# Mutational analysis of a minibinder against a CENP-V/GFA domain-containing protein

The target was a CENP-V/GFA domain-containing protein from Mycosphaerellales.

Target sequence (possibly a single domain): MAPSEKLKEDNPIYFGGSCACGRITYESRCMPTSSSACHCVTCRKLSGAAFQCFPDVSSKEVTFYDNKEHLRHEGLPKDDIGGLEFLRLSSAGERAFCVDCHTPLAMRYKHQPDVTGITLGSVDEQTILDERVKEALRPKARIFMEQNAWWFEPKDDGLRTHQRFGGSFEQDMKAWELRARRTAKM

Starting binder sequence: MTLAELMREQRTVLGPAAWIKNGVLQRRYVFQNKEGDIIMVISQRRDGEAEIIESKELTAEEFLALLRQ

The two are predicted to dock like this:
């Protein structure tokens, strides 16, 4: 069932983003539901900085485009599509980037397929009309502080800090991995 | 020329900018063709399809002004 044009106007674009060369772009139709700054070694190496920031969106409410190949996908695809490619540098995480300019764009954890972490650095600020969206995009916590860079000391800015993952995330990931291992052996 | 054809045939020489105008997300690209001309395009997305709504060869002065924004 195709929605009316009025229904499309009732589901606005909350923010858009792009890689540095403009080949890969995305549009989010929802508010971020959480946002964190990750200080892990992988995030530091991939960003060339002390951390990467990931506002989280509902996977089905973000659309990715490869403007060079005329491709679109609702949510992050399961695997590479056109110039949107994945790095899998751990058993848990999948990281999407532009093949042409290497801008990191998004990531997802296998146990949370309905959540997509957008790289905050790839968000196009002038696409944000609602200040509440801008505030929702701001990081609320720092994670993996145990791996923080020797050359960077975050100021006491009121953010929650975690040595590893926050909350029950790590337990949920382990439970998922055990279920996936049992299914594969069957 | 479509945006995809421009991206395949020309070089990006200034990172894109993006904004919302009248509820529509628009992006500005700046390319350089084989002859060295600097071409600015503005695209927008309608019903999931990108379309070029403006295409202009920039003078050196116009390009420099764009860089200073």
């Amino acid at each position: 069932m195709a929605p009316s044009e009025k229904l499309k106007e009732d589901n606005p674009i909350y923010f858009g983003g792009s890689c540095a060369c403009g080949r890969i772009t995305y549009e989010s139709r929802c508010m971020p539901t959480s946002s964190s700054a990750c200080h892990c070694v992988t995030c530091r190496k991939l960003s060339g900085a002390a951390f990467q920031c990931f506002p989280d969106v509902s996977s089905k409410e973000v659309t990715f485009y490869d403007n060079k190949e005329h491709l679109r996908h609702e949510g992050l695809p399961k695997d590479d599509i056109g110039g949107l490619e994945f790095l899998r540098l751990s058993s848990a995480g999948e990281r999407a980037f532009c093949v042409d300019c290497h801008t990191p764009l998004a990531m997802r954890y296998k146990h949370q397929p309905d959540v997509t972490g957008i790289t905050l650095g790839s968000v196009d600020e002038q696409t944000i009309l609602d200040e509440r969206v801008k505030e929702a995009l701001r990081p609320k916590a720092r994670i993996f502080m145990e791996q923080n860079a020797w050359w960077f000391e975050p100021k006491d800015d009121g953010l929650r800090t975690h040595q590893r993952f926050g909350g029950s995330f790590e337990q949920d990931m382990k439970a998922w991995e055990l279920r996936a291992r049992r299914t594969a052996k069957m | 020329m479509t945006l995809a054809e421009l991206m395949r045939e020309q070089r990006t020489v200034l990172g894109p900018a993006a904004w919302i105008k009248n509820g529509v997300l628009q992006r500005r690209y700046v390319f350089q063709n084989k002859e060295g001309d600097i071409i600015m395009v503005i695209s927008q997305r309608r019903d999931g399809e990108a379309e070029i709504i403006e295409s202009k060869e920039l003078t050196a002065e116009e390009f420099l002004a764009l860089l200073r924004q």

None of these binders was made or assayed; all structures and binding effects were predicted.

## Mutant 1

The binder was mutated M to Y at position 7 and I to S at position 20. M7, in helix 1, had packed against target R23, N67 and K68, and I20, in strand 1, against target T127 and L129. The mutant was predicted to be a poorer binder than the incumbent, the starting design. Y7 hydrogen-bonded to the target backbone at C21, G22 and R23, and S20 made a backbone-to-backbone bond with target Q126. However, binder Y29 exchanged target G22 for N67, and this shift or serine's smaller surface may have outweighed the gains.

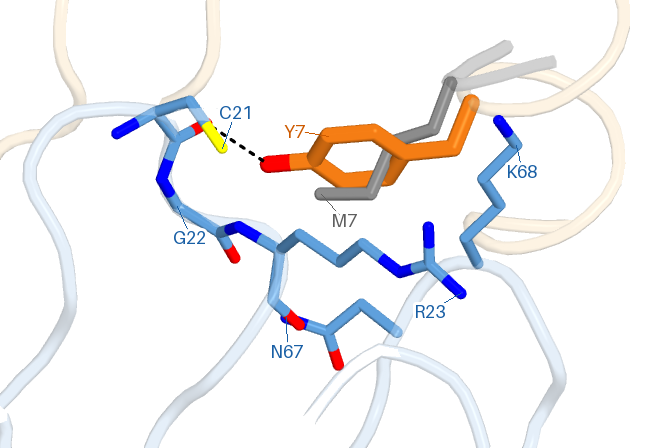
M to Y at binder position 7, with the old side chain gray, the new one orange, and target C21, G22, R23, N67 and K68 blue. The close-ups each come from a single predicted structure, whose polar contacts are dashed; a bond that most other predictions lack is treated as absent in the text.

## Mutant 2

The mutations were L to I at position 3 and G to L at position 15. Helix residue L3 had rested on target N67, while loop residue G15 had grazed target A20. All told, the variant was expected to bind about as well as the incumbent, which was retained. L15 packed against target A20 as I3 withdrew from N67, so the effects may have cancelled.

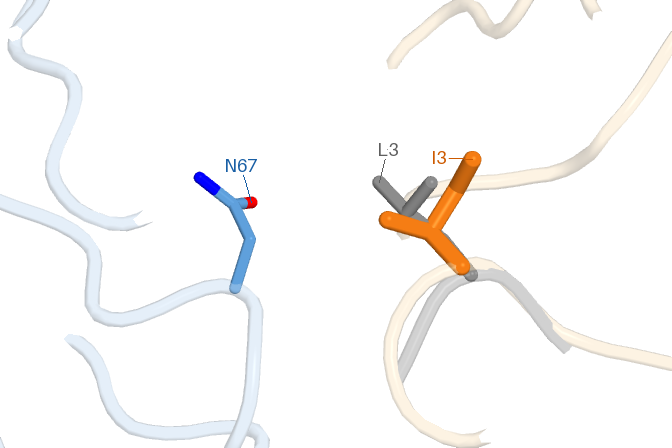
L to I at binder position 3, beside target N67.

## Mutant 3

L to M at position 3 accompanied R to L at position 45. L3 had contacted target N67; R45, in strand 3, had formed a salt bridge with target E27, hydrogen-bonded to N67 and lain against Y65. Bearing these mutations, the binder was predicted to bind less strongly. M3 only brushed N67 and L45 kept only Y65, suggesting a cost to removing arginine's polar interactions.

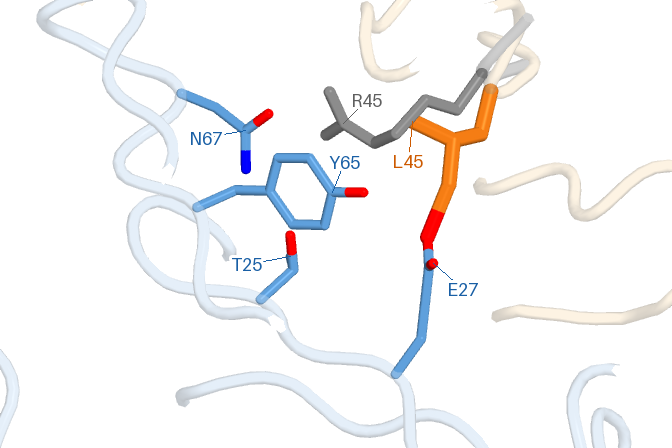
R to L at binder position 45, with target T25, E27, Y65 and N67.

## Mutant 4

This mutant combined M to H at position 7 with R to N at position 27. M7 had touched target R23, N67 and K68; R27, in strand 2, had bonded to the target G17 backbone, packed against T25 and formed a salt bridge with D124. The result was a poorer predicted binder than the incumbent. H7 traded target R23 for G22, and N27 scarcely reached T25. Short, neutral asparagine probably could not replace arginine.

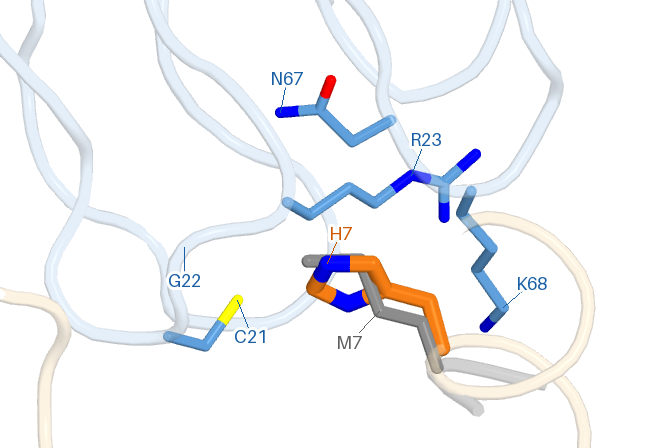
M to H at binder position 7, with target G22, R23, N67 and K68.

## Mutant 5

Helix 1 received M to L at position 7 and R to W at position 8. M7 had lain against target R23, N67 and K68, while R8 had contacted K68 and bonded to its backbone. Overall, the variant was computed to bind more strongly and became the incumbent. Both replacements preserved those contacts, and binder T12 gained a hydrogen bond to the target C21 backbone, although binder L3 and P16 lost some packing. The new bond may have helped, but neither mutation could be credited alone.

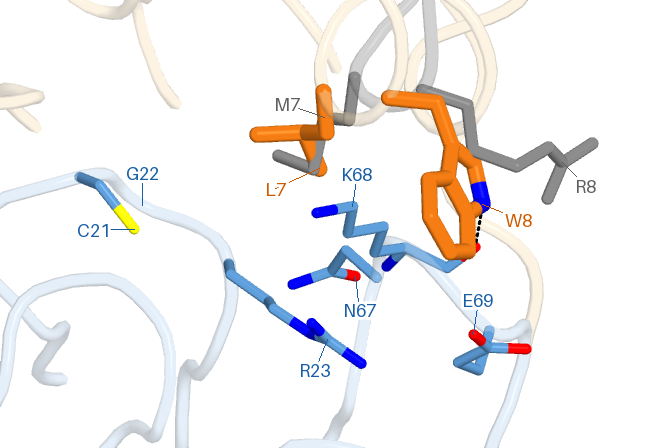
M to L at binder position 7 and R to W at position 8, with target R23, N67 and K68.

## Mutant 6

W to N at position 19 was paired with R to Y at position 45. W19, in strand 1, had skimmed target Q126 and T127, and R45 had engaged target E27, Y65 and N67. With these mutations, the binder was predicted to bind far less strongly. N19 remained peripheral. Y45 kept Y65 and bonded to target T25 and N67 but lacked the E27 salt bridge, and binder R27 lost a bond to target S18. These exchanges did not clearly explain so large a decline.

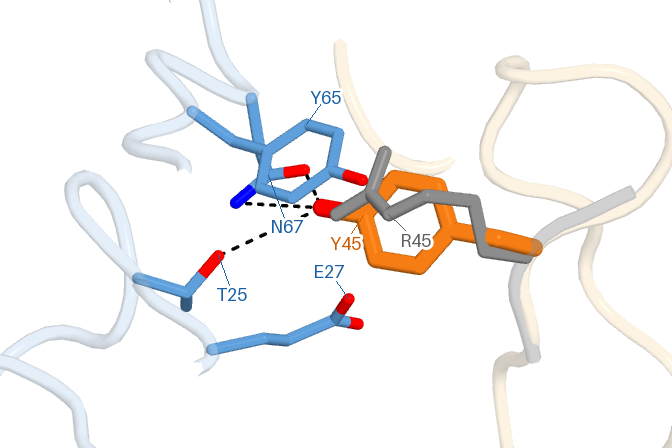
R to Y at binder position 45, with target T25, E27, Y65 and N67.

## Mutant 7

The mutations were L to F at position 7 and W to F at position 19. L7 had packed against target R23, N67 and K68; W19 had grazed target Q126 and T127. The mutant was modelled as a poorer binder than the incumbent. F19 stayed marginal and F7 added target G22, but binder Y29 and R27 lost their bonds to G22 and S18, respectively. A ring at position 7 may have crowded Y29.

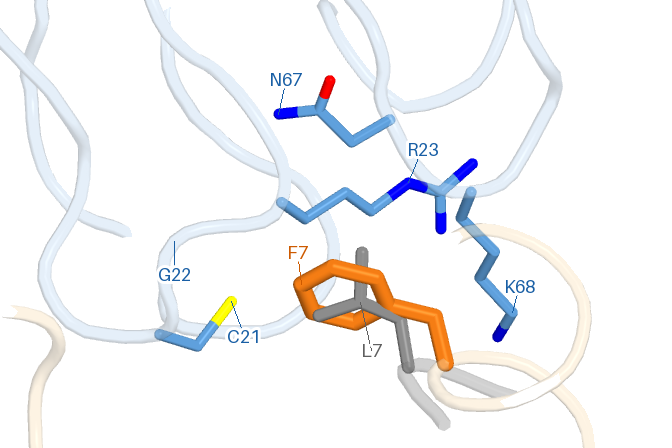
L to F at binder position 7, with target G22, R23, N67 and K68.

## Mutant 8

A reversion, W to R at position 8, accompanied G to A at position 15. W8 had contacted target K68 and bonded to its backbone, and G15 had brushed target A20. On balance, the variant was expected to bind more strongly, and both mutations were carried forward. Contacts at these positions were unchanged; binder P16 regained target C21, while binder R27 lost its S18 bond. The contacts offered no clear explanation.

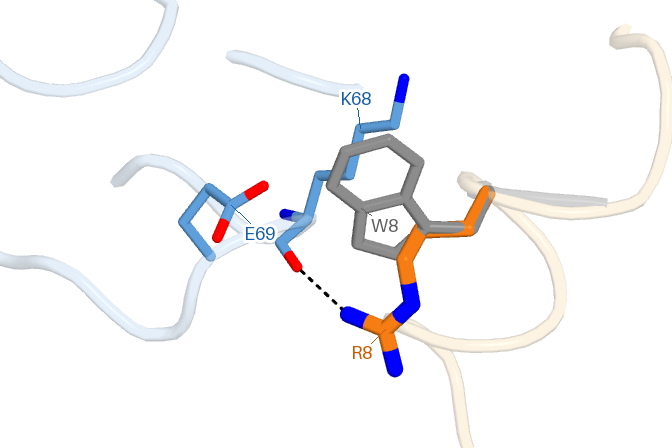
W to R at binder position 8, with target K68 and E69.

## Mutant 9

Strand 1 received W to H at position 19 and I to Q at position 20. In the incumbent, W19 had rested on target Q126, and I20 on target I13, T127 and L129. So modified, the binder was predicted to bind more strongly and became the incumbent. H19 retained Q126, while Q20 kept T127 and L129 and hydrogen-bonded to the I13 and T127 backbones. Binder R27 recovered target S18, although binder R45 lost its salt bridge. Glutamine's amide plausibly satisfied exposed backbone groups, but its contribution was not isolated.

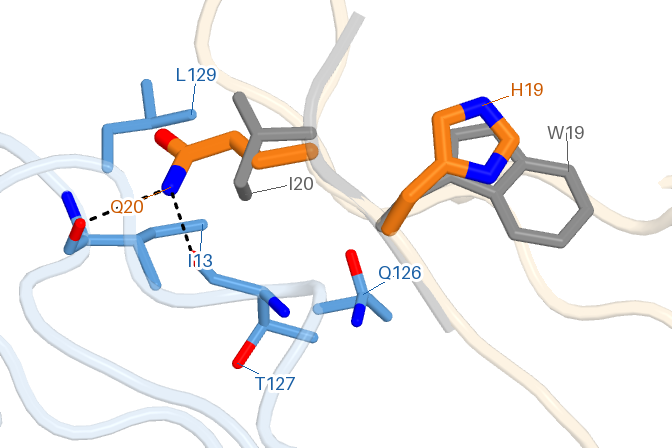
I to Q at binder position 20 and W to H at position 19, with target I13, Q126, T127 and L129.

## Mutant 10

H to Y at position 19 was combined with G to W at position 48. H19 had contacted target Q126, and loop residue G48 had lightly touched target Y65 and R72. Predicted binding was poorer than the incumbent's. Y19 kept Q126 and W48 packed against R72, but binder E49 lost its hydrogen bond to target H70. Replacing flexible glycine may have strained the loop.

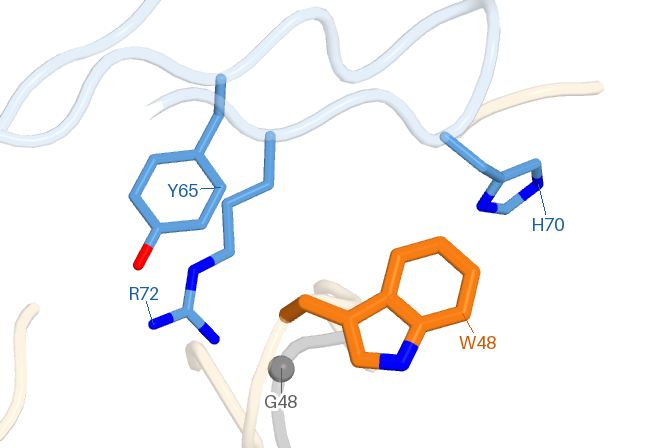
G to W at binder position 48, with target Y65, H70 and R72.

## Mutant 11

This mutant carried L to Y at position 7 and H to S at position 19. L7 had met target R23, N67 and K68, and H19 target Q126. Altogether, the variant was computed to bind far more weakly. Y7 again bonded to the target backbone from C21 to R23, while binder T12 and Y29 lost their bonds to that stretch and S19 hardly reached Q126. Tyrosine seemed to compete with existing interactions.

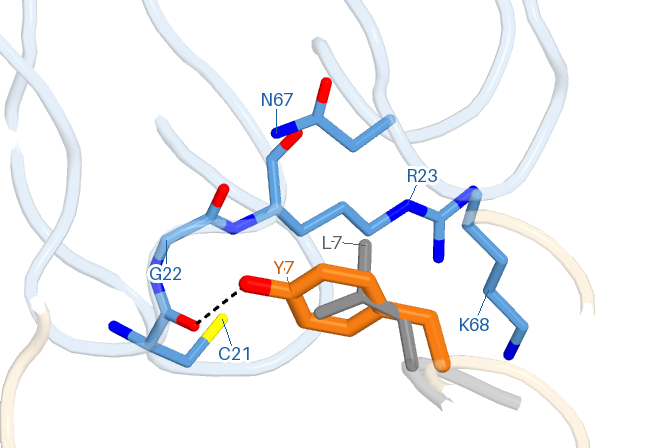
L to Y at binder position 7, with target C21, G22, R23, N67 and K68.

## Mutant 12

The mutations were A to N at position 4 and Q to F at position 20. Helix residue A4 had sat against target K68 and H70; Q20 had bonded to the target I13 and T127 backbones. Carrying both, the binder was expected to bind far less strongly. N4 added a bond to H70, whereas F20 packed against target T127 and L129 without hydrogen bonding, and binder H19 and R27 lost Q126 and S18, respectively. Loss of glutamine's amide probably contributed.

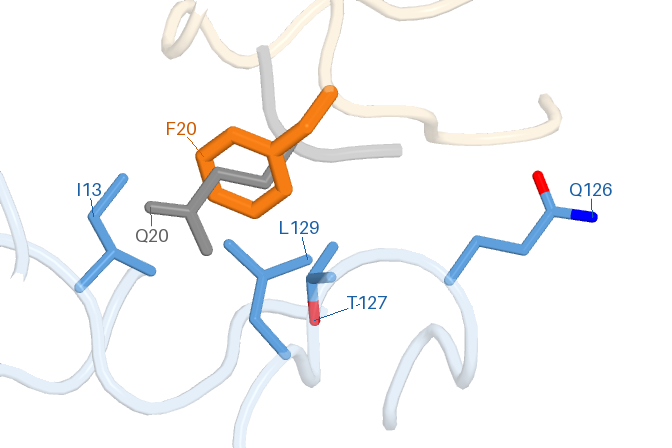
Q to F at binder position 20, with target I13, Q126, T127 and L129.

## Mutant 13

T to V at position 12 accompanied Q to A at position 20. Loop residue T12 had bonded to the target backbone at C21, and Q20 at I13 and T127. The mutant was predicted to be a much poorer binder than the incumbent. V12 and A20 kept their packing but lost those bonds. A backbone bond from binder A20 to target Q126 and the restored salt bridge of binder R45 apparently did not compensate.

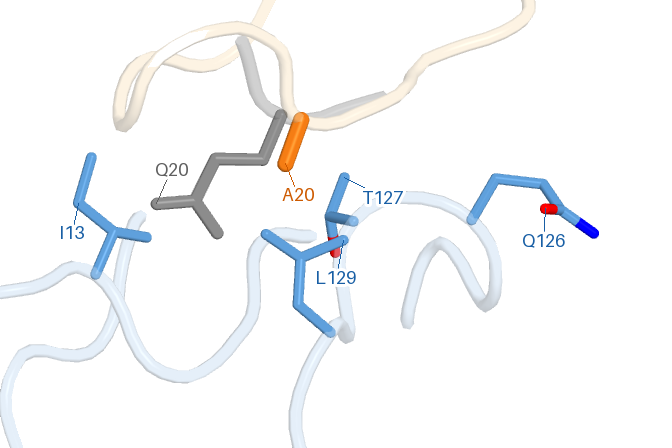
Q to A at binder position 20, with target I13, Q126, T127 and L129.

## Mutant 14

L to A at position 25 was paired with R to F at position 45. L25, in strand 2, had packed against target I13, E27 and T127; R45 had engaged target Y65 and N67. In all, the variant was predicted to bind far more weakly. It could not be placed reliably on the target, so new contacts were unknown. Removing both leucine's bulk and arginine's polar group may have undermined the interface.

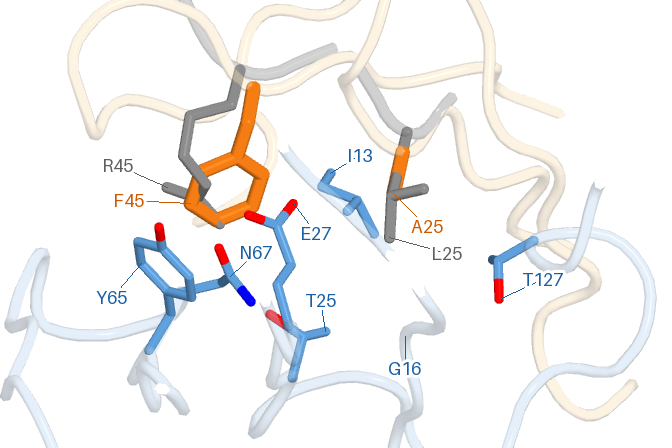
R to F at binder position 45 and L to A at position 25, with target I13, E27, Y65, N67 and T127.

## Mutant 15

The binder received R to S at position 27 and E to Y at position 49. R27 had engaged target S18, T25 and D124, and E49, in strand 4, had bonded to target H70. With these mutations, it was modelled to bind less strongly. S27 made no persistent contact and Y49 merely rested on H70, suggesting that the lost polar interactions mattered.

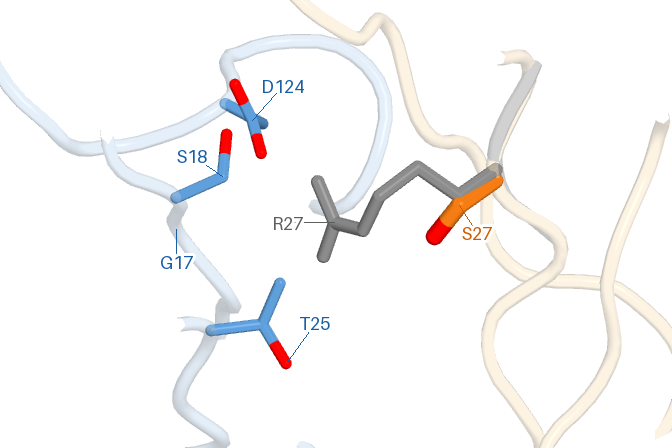
R to S at binder position 27, with target G17, S18, T25 and D124.

## Mutant 16

A to L at position 4 accompanied E to T at position 49. A4 had packed against target K68 and H70, and E49 had bonded to H70. Predicted binding fell far below the incumbent's. Both new residues only grazed the target, perhaps because leucine was too bulky to fit and threonine too short to reach.

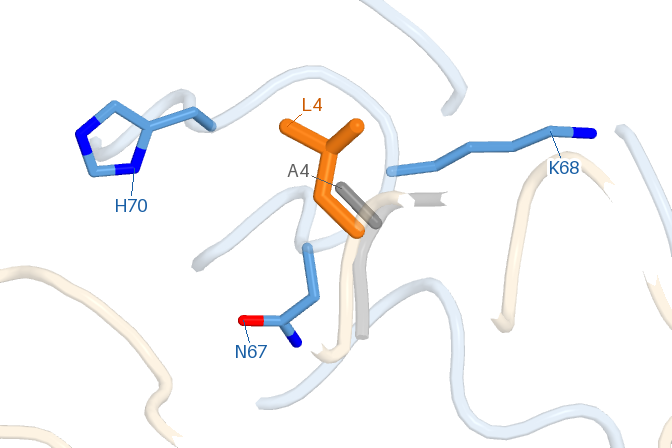
A to L at binder position 4, with target N67, K68 and H70.

## Mutant 17

The mutations were T to L at position 12 and Q to M at position 20. T12 had bonded to target C21, and Q20 to target I13 and T127. All told, the variant was expected to bind more weakly. L12 still packed against C21, and M20 against target T127 and L129, but the hydrogen bonds disappeared. Nonpolar contact appeared an inadequate substitute.

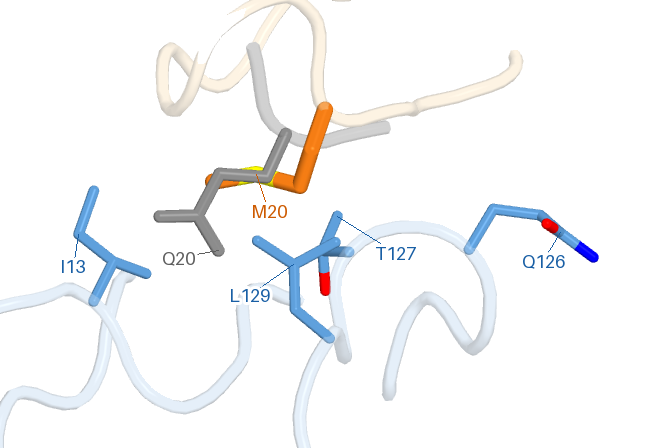
Q to M at binder position 20, with target I13, Q126, T127 and L129.

## Mutant 18

L to Q at position 7 was combined with T to A at position 12. L7 had contacted target R23, N67 and K68; T12 had bonded to target C21. Bearing these mutations, the binder was predicted to bind less strongly. Q7 bonded to the target G22 and K68 backbones but gave up R23 and N67, and A12 scarcely met C21. The lost packing and threonine hydroxyl may have outweighed the new bonds.

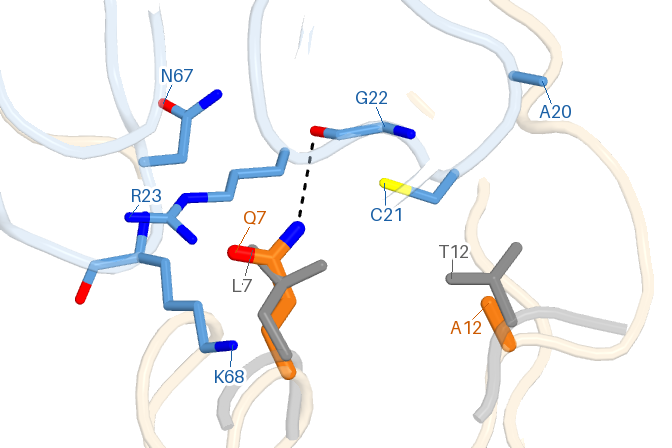
L to Q at binder position 7 and T to A at position 12, with target C21, G22, R23, N67 and K68.

## Final design and target preferences

Mutant 9 was the best design, with far better predicted binding than the start. It retained M to L at position 7, G to A at position 15, W to H at position 19 and I to Q at position 20.

Final binder sequence: MTLAELLREQRTVLAPAAHQKNGVLQRRYVFQNKEGDIIMVISQRRDGEAEIIESKELTAEEFLALLRQ

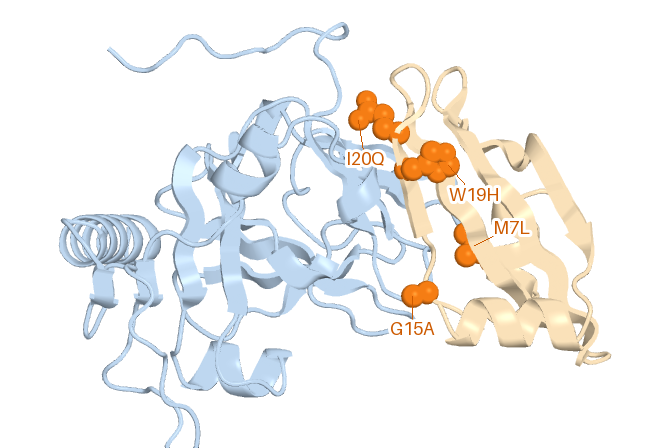
The final complex, with the target pale blue, the binder pale orange and side chains differing from the start as orange spheres.

Although paired mutations left individual contributions uncertain, the predictions favored polar side chains that reached the target backbone: binder Q20 to I13 and T127, T12 to C21, and Y29 to G22. They also favored long, charged residues, with binder R27 against target S18 and D124, R45 against Y65 and N67, and E49 against H70. Packing in the best design came from a small residue at binder position 4, leucines at 7 and 25, and histidine at 19.

The predictions disfavored designs with rings or glutamine at position 7, larger residues at 4 or 48, nonpolar replacements for T12 or Q20, or loss of arginine at 27 or 45. Added hydrogen bonds did not assure stronger predicted binding when they displaced existing interactions.